Target, a bacterial DNA polymerase beta domain protein region: MSVETRRLIAAITPILQRNRVVSAALFGSVARGEARPDSDLDLLVEFAPDVDLLDAAGLKLELEERLGRPVDLVSRRSLKPRLAPNILADCVPIL

Starting nanobody (VHH): QVQLQESGGGLVQAGGSLRLSCAASGNTFSIDTLGWYRQAPGKEREFVAAIDGDGDTNYADSVKGRFTISRDNAKNTVYLQMNSLKPEDTAVYYCASFLYLYWGQGTQVTVSS

Structure prediction before any mutation:
């Protein structure tokens, strides 16, 4: 795991925990070590069971403000594994 | 990154119909659960309807039998057909991505009596 990736994880972990994320993984180009400086950060997140879309909607914006780059969140609860096996195959757990 | 663009809102008489559209950009439309929330003046945003990548639907009790959600994967678009509209359906209607956890900018629906 690169130094840059460890810095990203350290920067976002308090934000994830504050927003009641109970597990998270990187996927996509950052997880594969193929990221460019302008690549989106792709995160698979699972929230505590009682967090809904209204509560979760600010997380993307908060992460983007902290990192200065696009962040694509994927909700683990809303993900159907058979429709997106490539996401699950790439995951690198971070929380 | 996914963007959501709502359209089709407007003014309609009670008992009338409107069809809302939500165009989604990006290459993951087919796996997303998309839906609609609405917010009336002075009220909290509330769930209306959702449709997942398999086409399974869910509706709020207040709209069952009057509203129908559908999707067209070739056009990356979700529709909300609203029939038998009532003044209490007046709200800004927001398209939402449940997979990506965010909202569009909304389209105003006003139902006059």
């Amino acid at each position: 795991m690169s130094v840059e990736t460890r810095r990203l994880i350290a920067a976002i972990t308090p934000i994830l925990q504050r927003n009641r994320v109970v597990s998270a993984a990187l996927f996509g180009s950052v997880a594969r070590g193929e990221a460019r400086p302008d690549s989106d950060l792709d995160l698979l997140v699972e929230f505590a069971p009682d967090v809904d879309l209204l509560d979760a909607a600010g997380l993307k914006l908060e992460l983007e403000e902290r990192l200065g780059r696009p962040v694509d969140l994927v909700s683990r609860r809303s993900l159907k594994p058979r429709l997106a096996p490539n996401i699950l195959a790439d995951c690198v757990p971070i929380l | 990154q996914v963007q959501l663009q709502e359209s089709g809102g407007g003014l309609v008489q009670a008992g009338g119909s409107l069809r809302l559209s939500c165009a989604a950009s990006g290459n993951t439309f087919s796996i997303d659960t998309l839906g609609w929330y609405r917010q009336a003046p002075g009220k909290e945003r509330e769930f209306v309807a959702a449709i997942d990548g398999d086409g399974d639907t869910n509706y709020a009790d207040s709209v069952k039998g009057r509203f129908t959600i559908s999707r067209d994967n070739a056009k990356n678009t979700v529709y909300l057909q609203m029939n038998s509209l009532k003044p209490e359906d007046t709200a800004v209607y927001y398209c939402a991505s449940f997979l990506y956890l965010y909202w569009g900018q909304g389209t105003q629906v006003t139902v006059s009596s």

The site combines a largely hydrophobic patch (target F47, L53, L54, A56 and A57), an adjoining strand (V71 to S75), and the stretch from S78 to A84, which includes the basic K80 and R82. Residues are numbered sequentially along each chain. All structures and binding changes are computer predictions, not laboratory measurements.

At the start, the binder's CDR3 makes most of the contact. L101 lies against target F47, L53, A56, L73 and S75, and Y100 against V74. L99 touches target V74, S78 and L79 and shares a backbone hydrogen bond with S75, while F98 has one to S78. Elsewhere, binder W103 covers target L53, L54 and A57, and I31 in CDR1 meets L83. In CDR2, D52 forms a salt bridge with target K80, and D54 with K80 and R82. Each mutant is built on, and compared with, the best design so far, called the incumbent.

## Mutant 1

G53->L/L101->W is predicted to impair binding. Binder G53, in CDR2, only grazes target L83, whereas L101 sits among the hydrophobic side chains around target F47. The mutant cannot be placed reliably. Tryptophan may be too large for the space leucine occupies, although the two mutations cannot be separated.

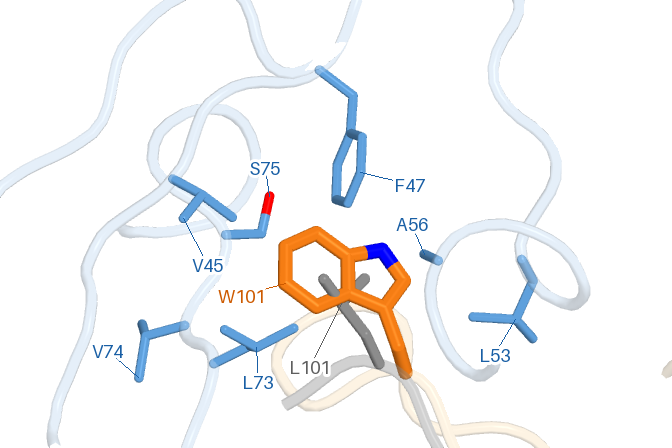
L101->W near target F47, L53, A56 and L73, with the old side chain gray, the new one orange and target residues blue. Each close-up shows one of several predicted models, with close polar atoms joined by dashes; a bond that most other predictions lack is treated as absent in the text.

## Mutant 2

G53->K/A96->Y/Y102->F ranks worse than the incumbent. All three original residues are marginal contacts, G53 with target L83 and CDR3's A96 and Y102 with target L53. No dependable binding mode emerges. A lysine near target K80 and R82 could be repelled, but the contacts do not establish a cause.

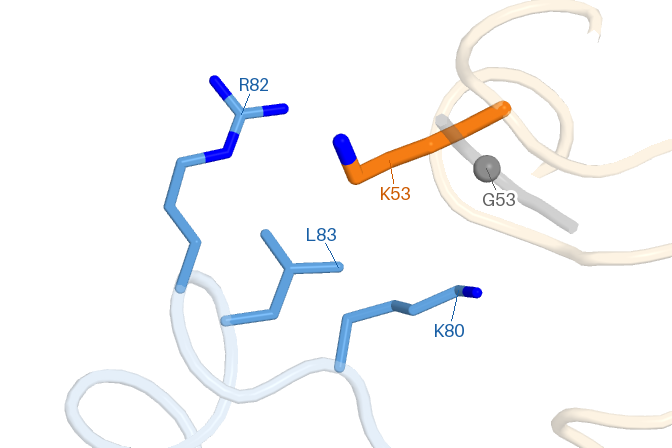
G53->K beside target K80, R82 and L83.

## Mutant 3

With A96->Y/L101->I, predicted affinity rises sharply. Y96 rests against target L53, which alanine hardly reaches. I101 keeps target F47, A56 and S75, exchanging L53 and L73 for A57, and binder Q1 gains contact with target D72. The ring plausibly covers L53 while isoleucine fits the neighboring hydrophobic surface. Both mutations are carried forward, with the credit shared.

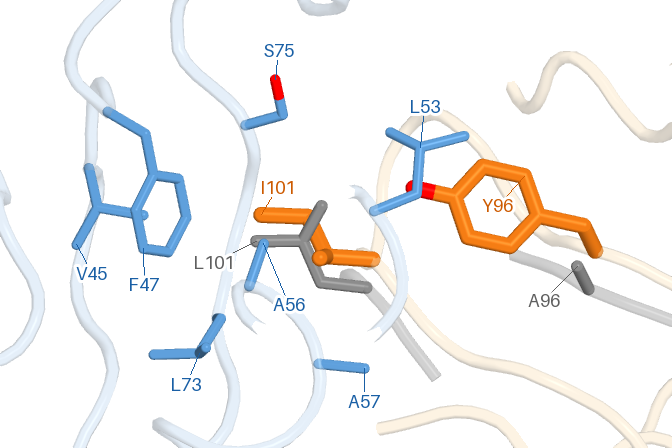
L101->I and A96->Y with target F47, L53, A56, A57 and S75.

## Mutant 4

D52->Y/D54->G/I101->F is predicted to destabilize the complex severely. It removes both aspartates that pair with target K80 and puts a ring where I101 meets F47, A56 and A57. The resulting arrangement is uncertain, and lost charge pairing, crowding or both could be responsible.

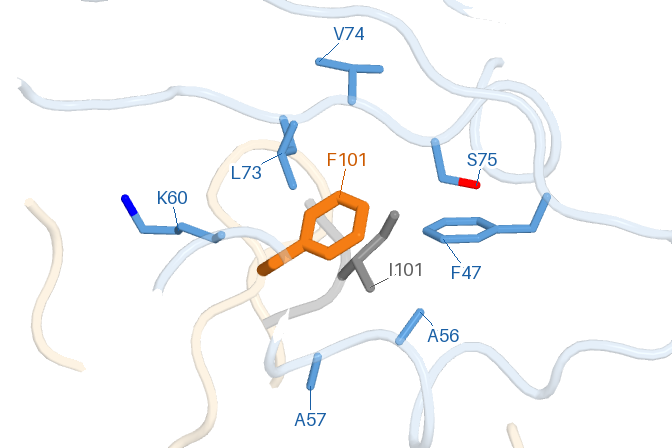
I101->F near target F47, A56, A57 and S75.

## Mutant 5

Y100->N/I101->T ranks far worse. Binder Y100 lies on target V74 and I101 on the F47 patch, and both become smaller, polar residues. The model finds no convincing fit. Threonine keeps isoleucine's branching, so its hydroxyl and shorter reach may be what suits the patch poorly.

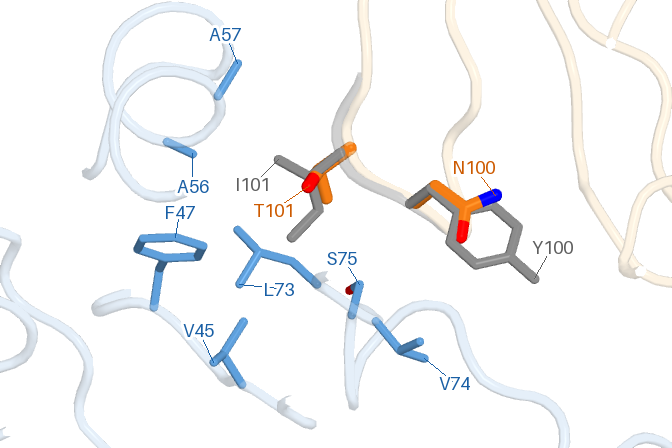
I101->T and Y100->N, overlaid on the incumbent's pose, near target F47, A56 and V74.

## Mutant 6

For D52->G/D54->R/Y100->L, predicted affinity falls steeply. The acidic partners of target K80 disappear, and leucine replaces the ring on target V74. The mutant has no well-defined position. Arginine facing K80 and R82 would turn attraction into repulsion, which is a plausible contributor.

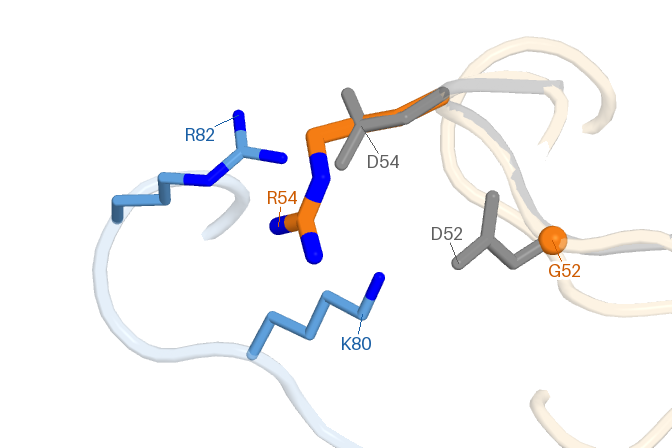
D54->R and D52->G, overlaid on the incumbent's pose, beside target K80 and R82.

## Mutant 7

G53->Y/F98->Y/Y100->K is predicted to improve binding. Where glycine has no steady contact, Y53 lies against target K80 and L83, offering a ring to their aliphatic carbons. Y98 keeps the backbone hydrogen bond to target S78. K100 only brushes target D72, L73 and V74, giving up tyrosine's closer fit on V74, and binder Q1 leaves D72. The new surface at 53 is the most visible gain, but it is not tested alone. All three mutations enter the incumbent.

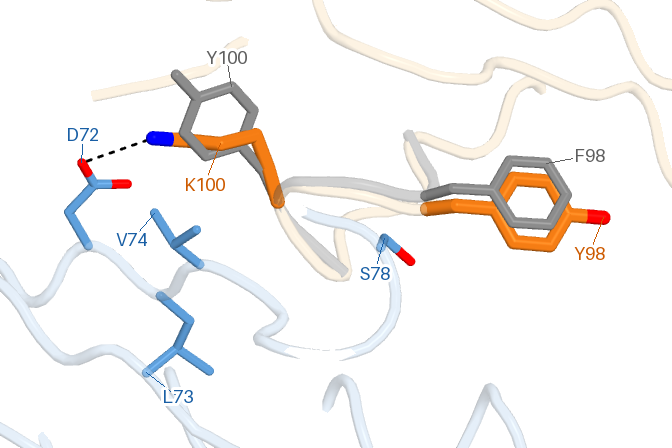
F98->Y and Y100->K with target D72, L73, V74 and S78.

## Mutant 8

Y96->F/L99->V ranks far below the new incumbent. F96 still touches target L53. V99 retains the backbone bond to target S75 and contact with S78 and L79, but no longer reaches V74. Binder Y53 also loses target K80, which now forms salt bridges with D52 and D54, pairings that are not steady in the incumbent. Valine may be too short, though the missing hydroxyl at 96 could also matter.

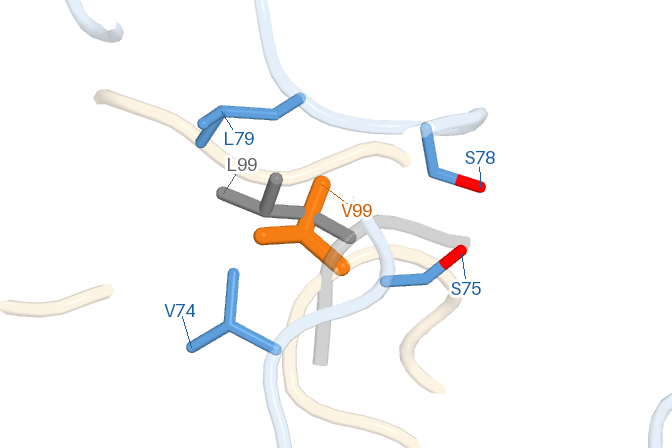
L99->V against target V74, S75, S78 and L79.

## Mutant 9

I31->F/Y96->R/L99->Y is predicted to impair binding greatly. Three hydrophobic contacts change together: I31 with target L83, Y96 with L53, and L99 with V74 and L79. No trustworthy geometry results. The new rings may crowd their sites, and arginine brings charge to a nonpolar partner.

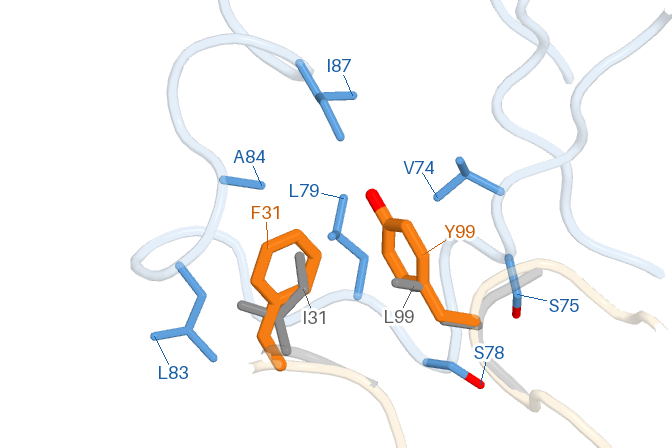
L99->Y and I31->F, overlaid on the incumbent's pose, near target V74, L79 and L83.

## Mutant 10

With Y53->D/Y98->S/Y102->Q, predicted affinity drops substantially. Binder D53 and D54 form salt bridges with target K80, but position 53 loses L83. S98 preserves the backbone bond to target S78, Q102 meets K60 as Y102 does, and K100 settles closer to D72 and V74. The added charge pairing apparently does not compensate for the lost nonpolar surface.

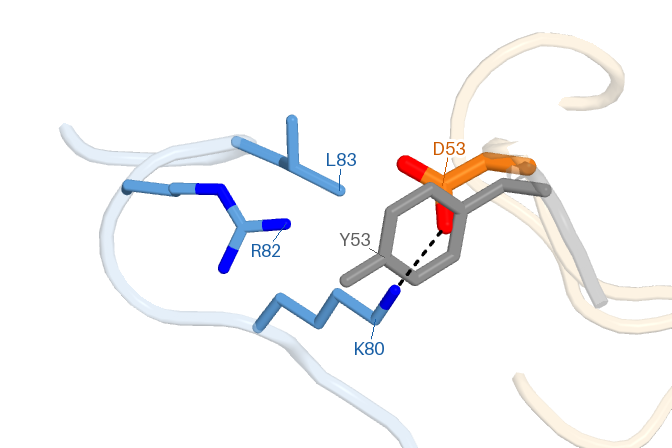
Y53->D beside target K80, R82 and L83.

## Mutant 11

Y53->F/Y96->R is predicted to destabilize the complex strongly. Binder Y53, which lies on target K80 and L83, loses only its hydroxyl, while the ring on target L53 gives way to a charged chain. The mutant's placement is unresolved. Arginine is the more drastic change and also appears in mutant 9, making it the likelier cause.

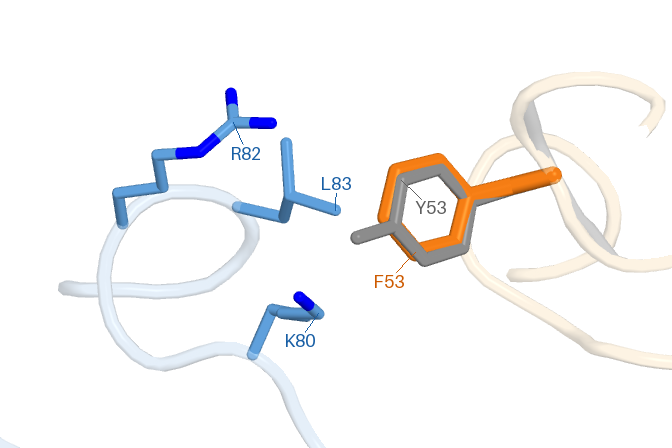
Y53->F, overlaid on the incumbent's pose, near target K80, R82 and L83.

## Mutant 12

Y53->A/L99->N/I101->Y ranks much worse. A53 scarcely reaches target L83, and binder D52 and D54 take over K80. N99 keeps its backbone bond to target S75 but loses V74 and L79. Y101 adds target V45 and a hydrogen bond to S75, yet binder Y98 loses its bond to S78 and framework R45 leaves target L54. These losses seem to outweigh the gains around 101.

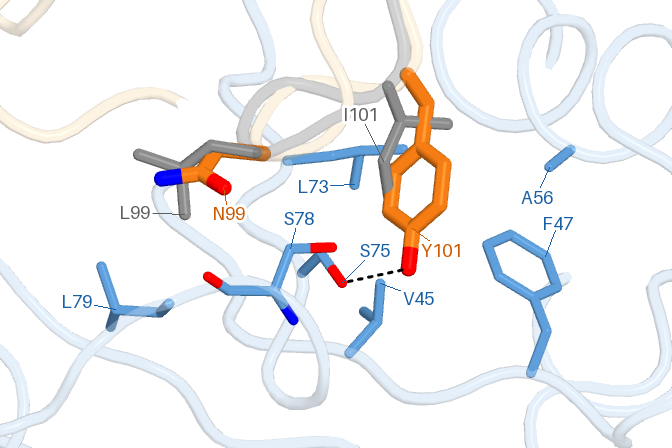
I101->Y and L99->N with target V45, F47, A56, S75 and S78.

## Mutant 13

Y53->H/L99->I is predicted to weaken binding considerably, and the model cannot settle on an interface. Histidine offers target K80 and L83 a smaller, more polar ring. Isoleucine branches closer to the backbone than leucine and may fit poorly between target V74 and L79. Either could explain the loss.

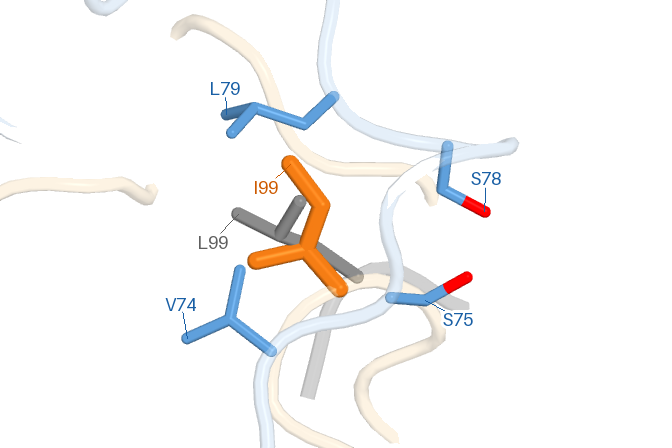
L99->I near target V74, S75, S78 and L79.

## Mutant 14

For I31->L/K100->S/I101->M, predicted affinity falls a long way. The contacts of I31 with target L83 and of I101 with the F47 patch stay hydrophobic in character, and K100 is only a light contact. Even so, no reliable complex is obtained. Side-chain shape may matter, but the contacts do not explain the result.

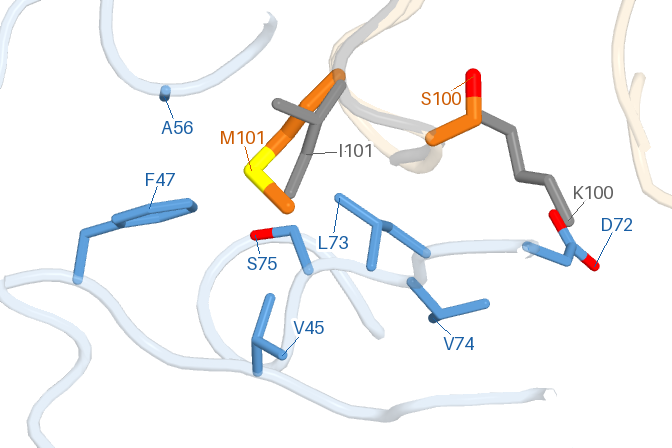
I101->M and K100->S, overlaid on the incumbent's pose, near target F47, A56, D72 and V74.

## Mutant 15

Y98->I/I101->F is predicted to impair binding markedly. F101 adds target V45 and L73 to isoleucine's partners, and binder K100 moves onto V74. However, I98 loses the backbone hydrogen bond to target S78 and only skims S75 and S78. That bond also disappears in mutant 12, suggesting that a ring at 101 may displace the loop, although the mutation at 98 could do so itself.

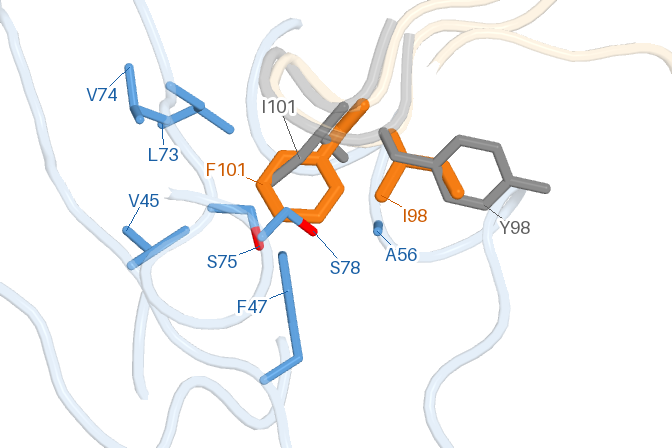
I101->F and Y98->I with target V45, F47, L73, S75 and S78.

## Mutant 16

Y53->A/L99->N ranks far behind the incumbent, with no credible docking arrangement. Alanine removes the ring from target K80 and L83, and asparagine offers a polar amide to V74 and L79. The pair repeats part of mutant 12, showing that a large predicted loss does not require tyrosine at 101.

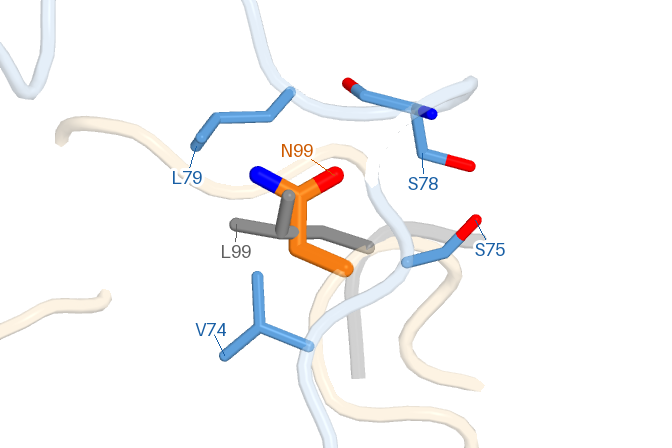
L99->N near target V74, S75, S78 and L79.

## Mutant 17

Y53->W/L99->H is predicted to destabilize the complex heavily. A larger ring faces target K80 and L83, and a polar ring replaces the leucine on V74 and L79. The new contacts cannot be determined. Every replacement of L99 tried accompanies a large loss, which casts suspicion on histidine without clearing tryptophan.

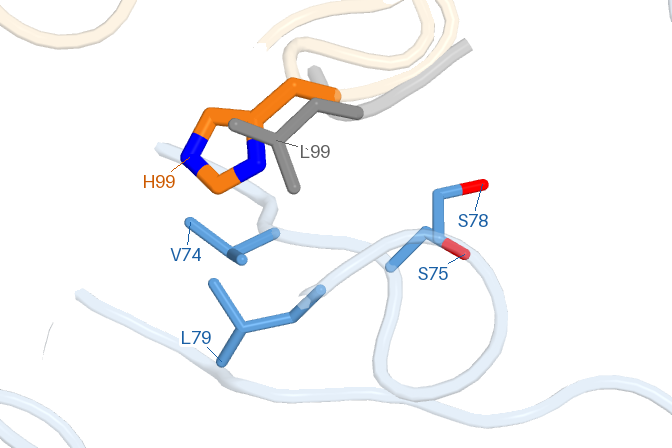
L99->H, overlaid on the incumbent's pose, near target V74, S75, S78 and L79.

## Mutant 18

Y53->V/I101->V/Y102->Q leaves predicted affinity about unchanged. V53 maintains contact with target K80 and L83, V101 keeps F47 and A56 but loses S75, and Q102 still meets K60. Binder D54 gains salt bridges with target K80 and R82. Smaller hydrophobic residues thus appear acceptable at 53 and 101, perhaps helped by that pairing. The incumbent is retained.

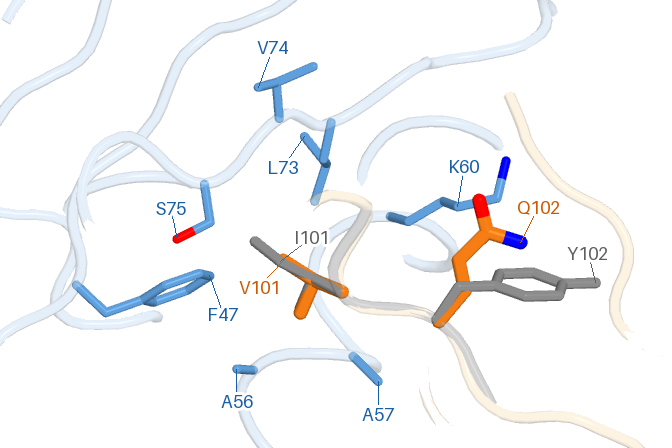
I101->V and Y102->Q with target F47, A56 and K60.

## Mutant 19

With Y53->F/I101->N, predicted affinity falls sharply and the binding mode becomes indeterminate. Position 53 keeps a ring for target K80 and L83, but 101 presents an amide to F47 and A56. As in mutant 5, polarity at this hydrophobic patch is the probable fault, though Y53->F is never tested separately.

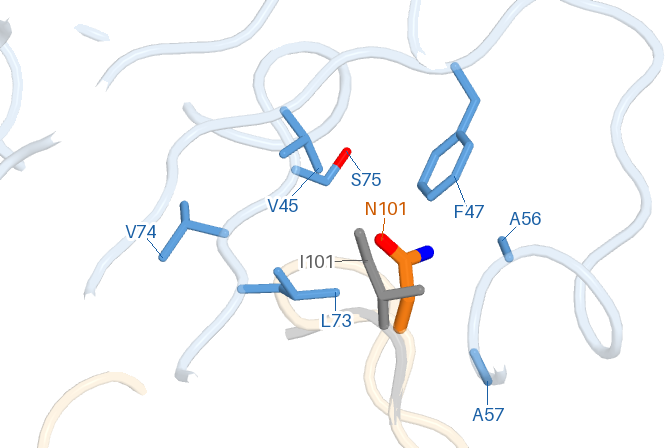
I101->N, overlaid on the incumbent's pose, near target F47, A56 and S75.

## The resulting design

The best design is mutant 7, carrying G53->Y/A96->Y/F98->Y/Y100->K/L101->I. It ranks far better than the starting nanobody, and its predicted interface is moderately confident.

Final sequence: QVQLQESGGGLVQAGGSLRLSCAASGNTFSIDTLGWYRQAPGKEREFVAAIDYDGDTNYADSVKGRFTISRDNAKNTVYLQMNSLKPEDTAVYYCYSYLKIYWGQGTQVTVSS

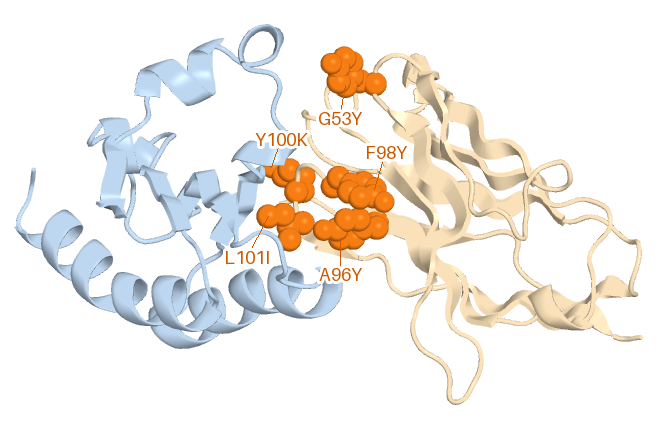
The whole final complex, with the target pale blue, the binder pale orange and side chains that differ from the start as orange spheres.

## What the target favors

The predictions favor a mostly hydrophobic interface held in register by CDR3 backbone hydrogen bonds, from binder 99 to target S75 and from 98 to S78. Because mutations always come in combination, the preferences at individual positions are inferences.

At binder 99, leucine is favored for spanning target V74 and L79. At 101, a compact aliphatic residue suits target F47 and A56, with isoleucine in the best design and valine apparently tolerated. Tyrosine at 96 covers target L53 alongside framework Y37 and W103, while binder R45 and W103 meet target L54. Position 98 is aromatic in every incumbent. At 53, tyrosine or valine supplies nonpolar surface to target K80 and L83, and I31 also supports L83. Positions 100 and 102 appear more permissive, accepting lysine and glutamine respectively.

The predictions argue against replacing L99, against aromatic or polar residues at 101, against arginine at 96, and against adding positive charge to CDR2 opposite target K80 and R82. Binder D52 and D54 are best retained, since both mutants lacking them rank far worse, but their salt bridges do not appear to make up for lost hydrophobic contact or a lost backbone bond.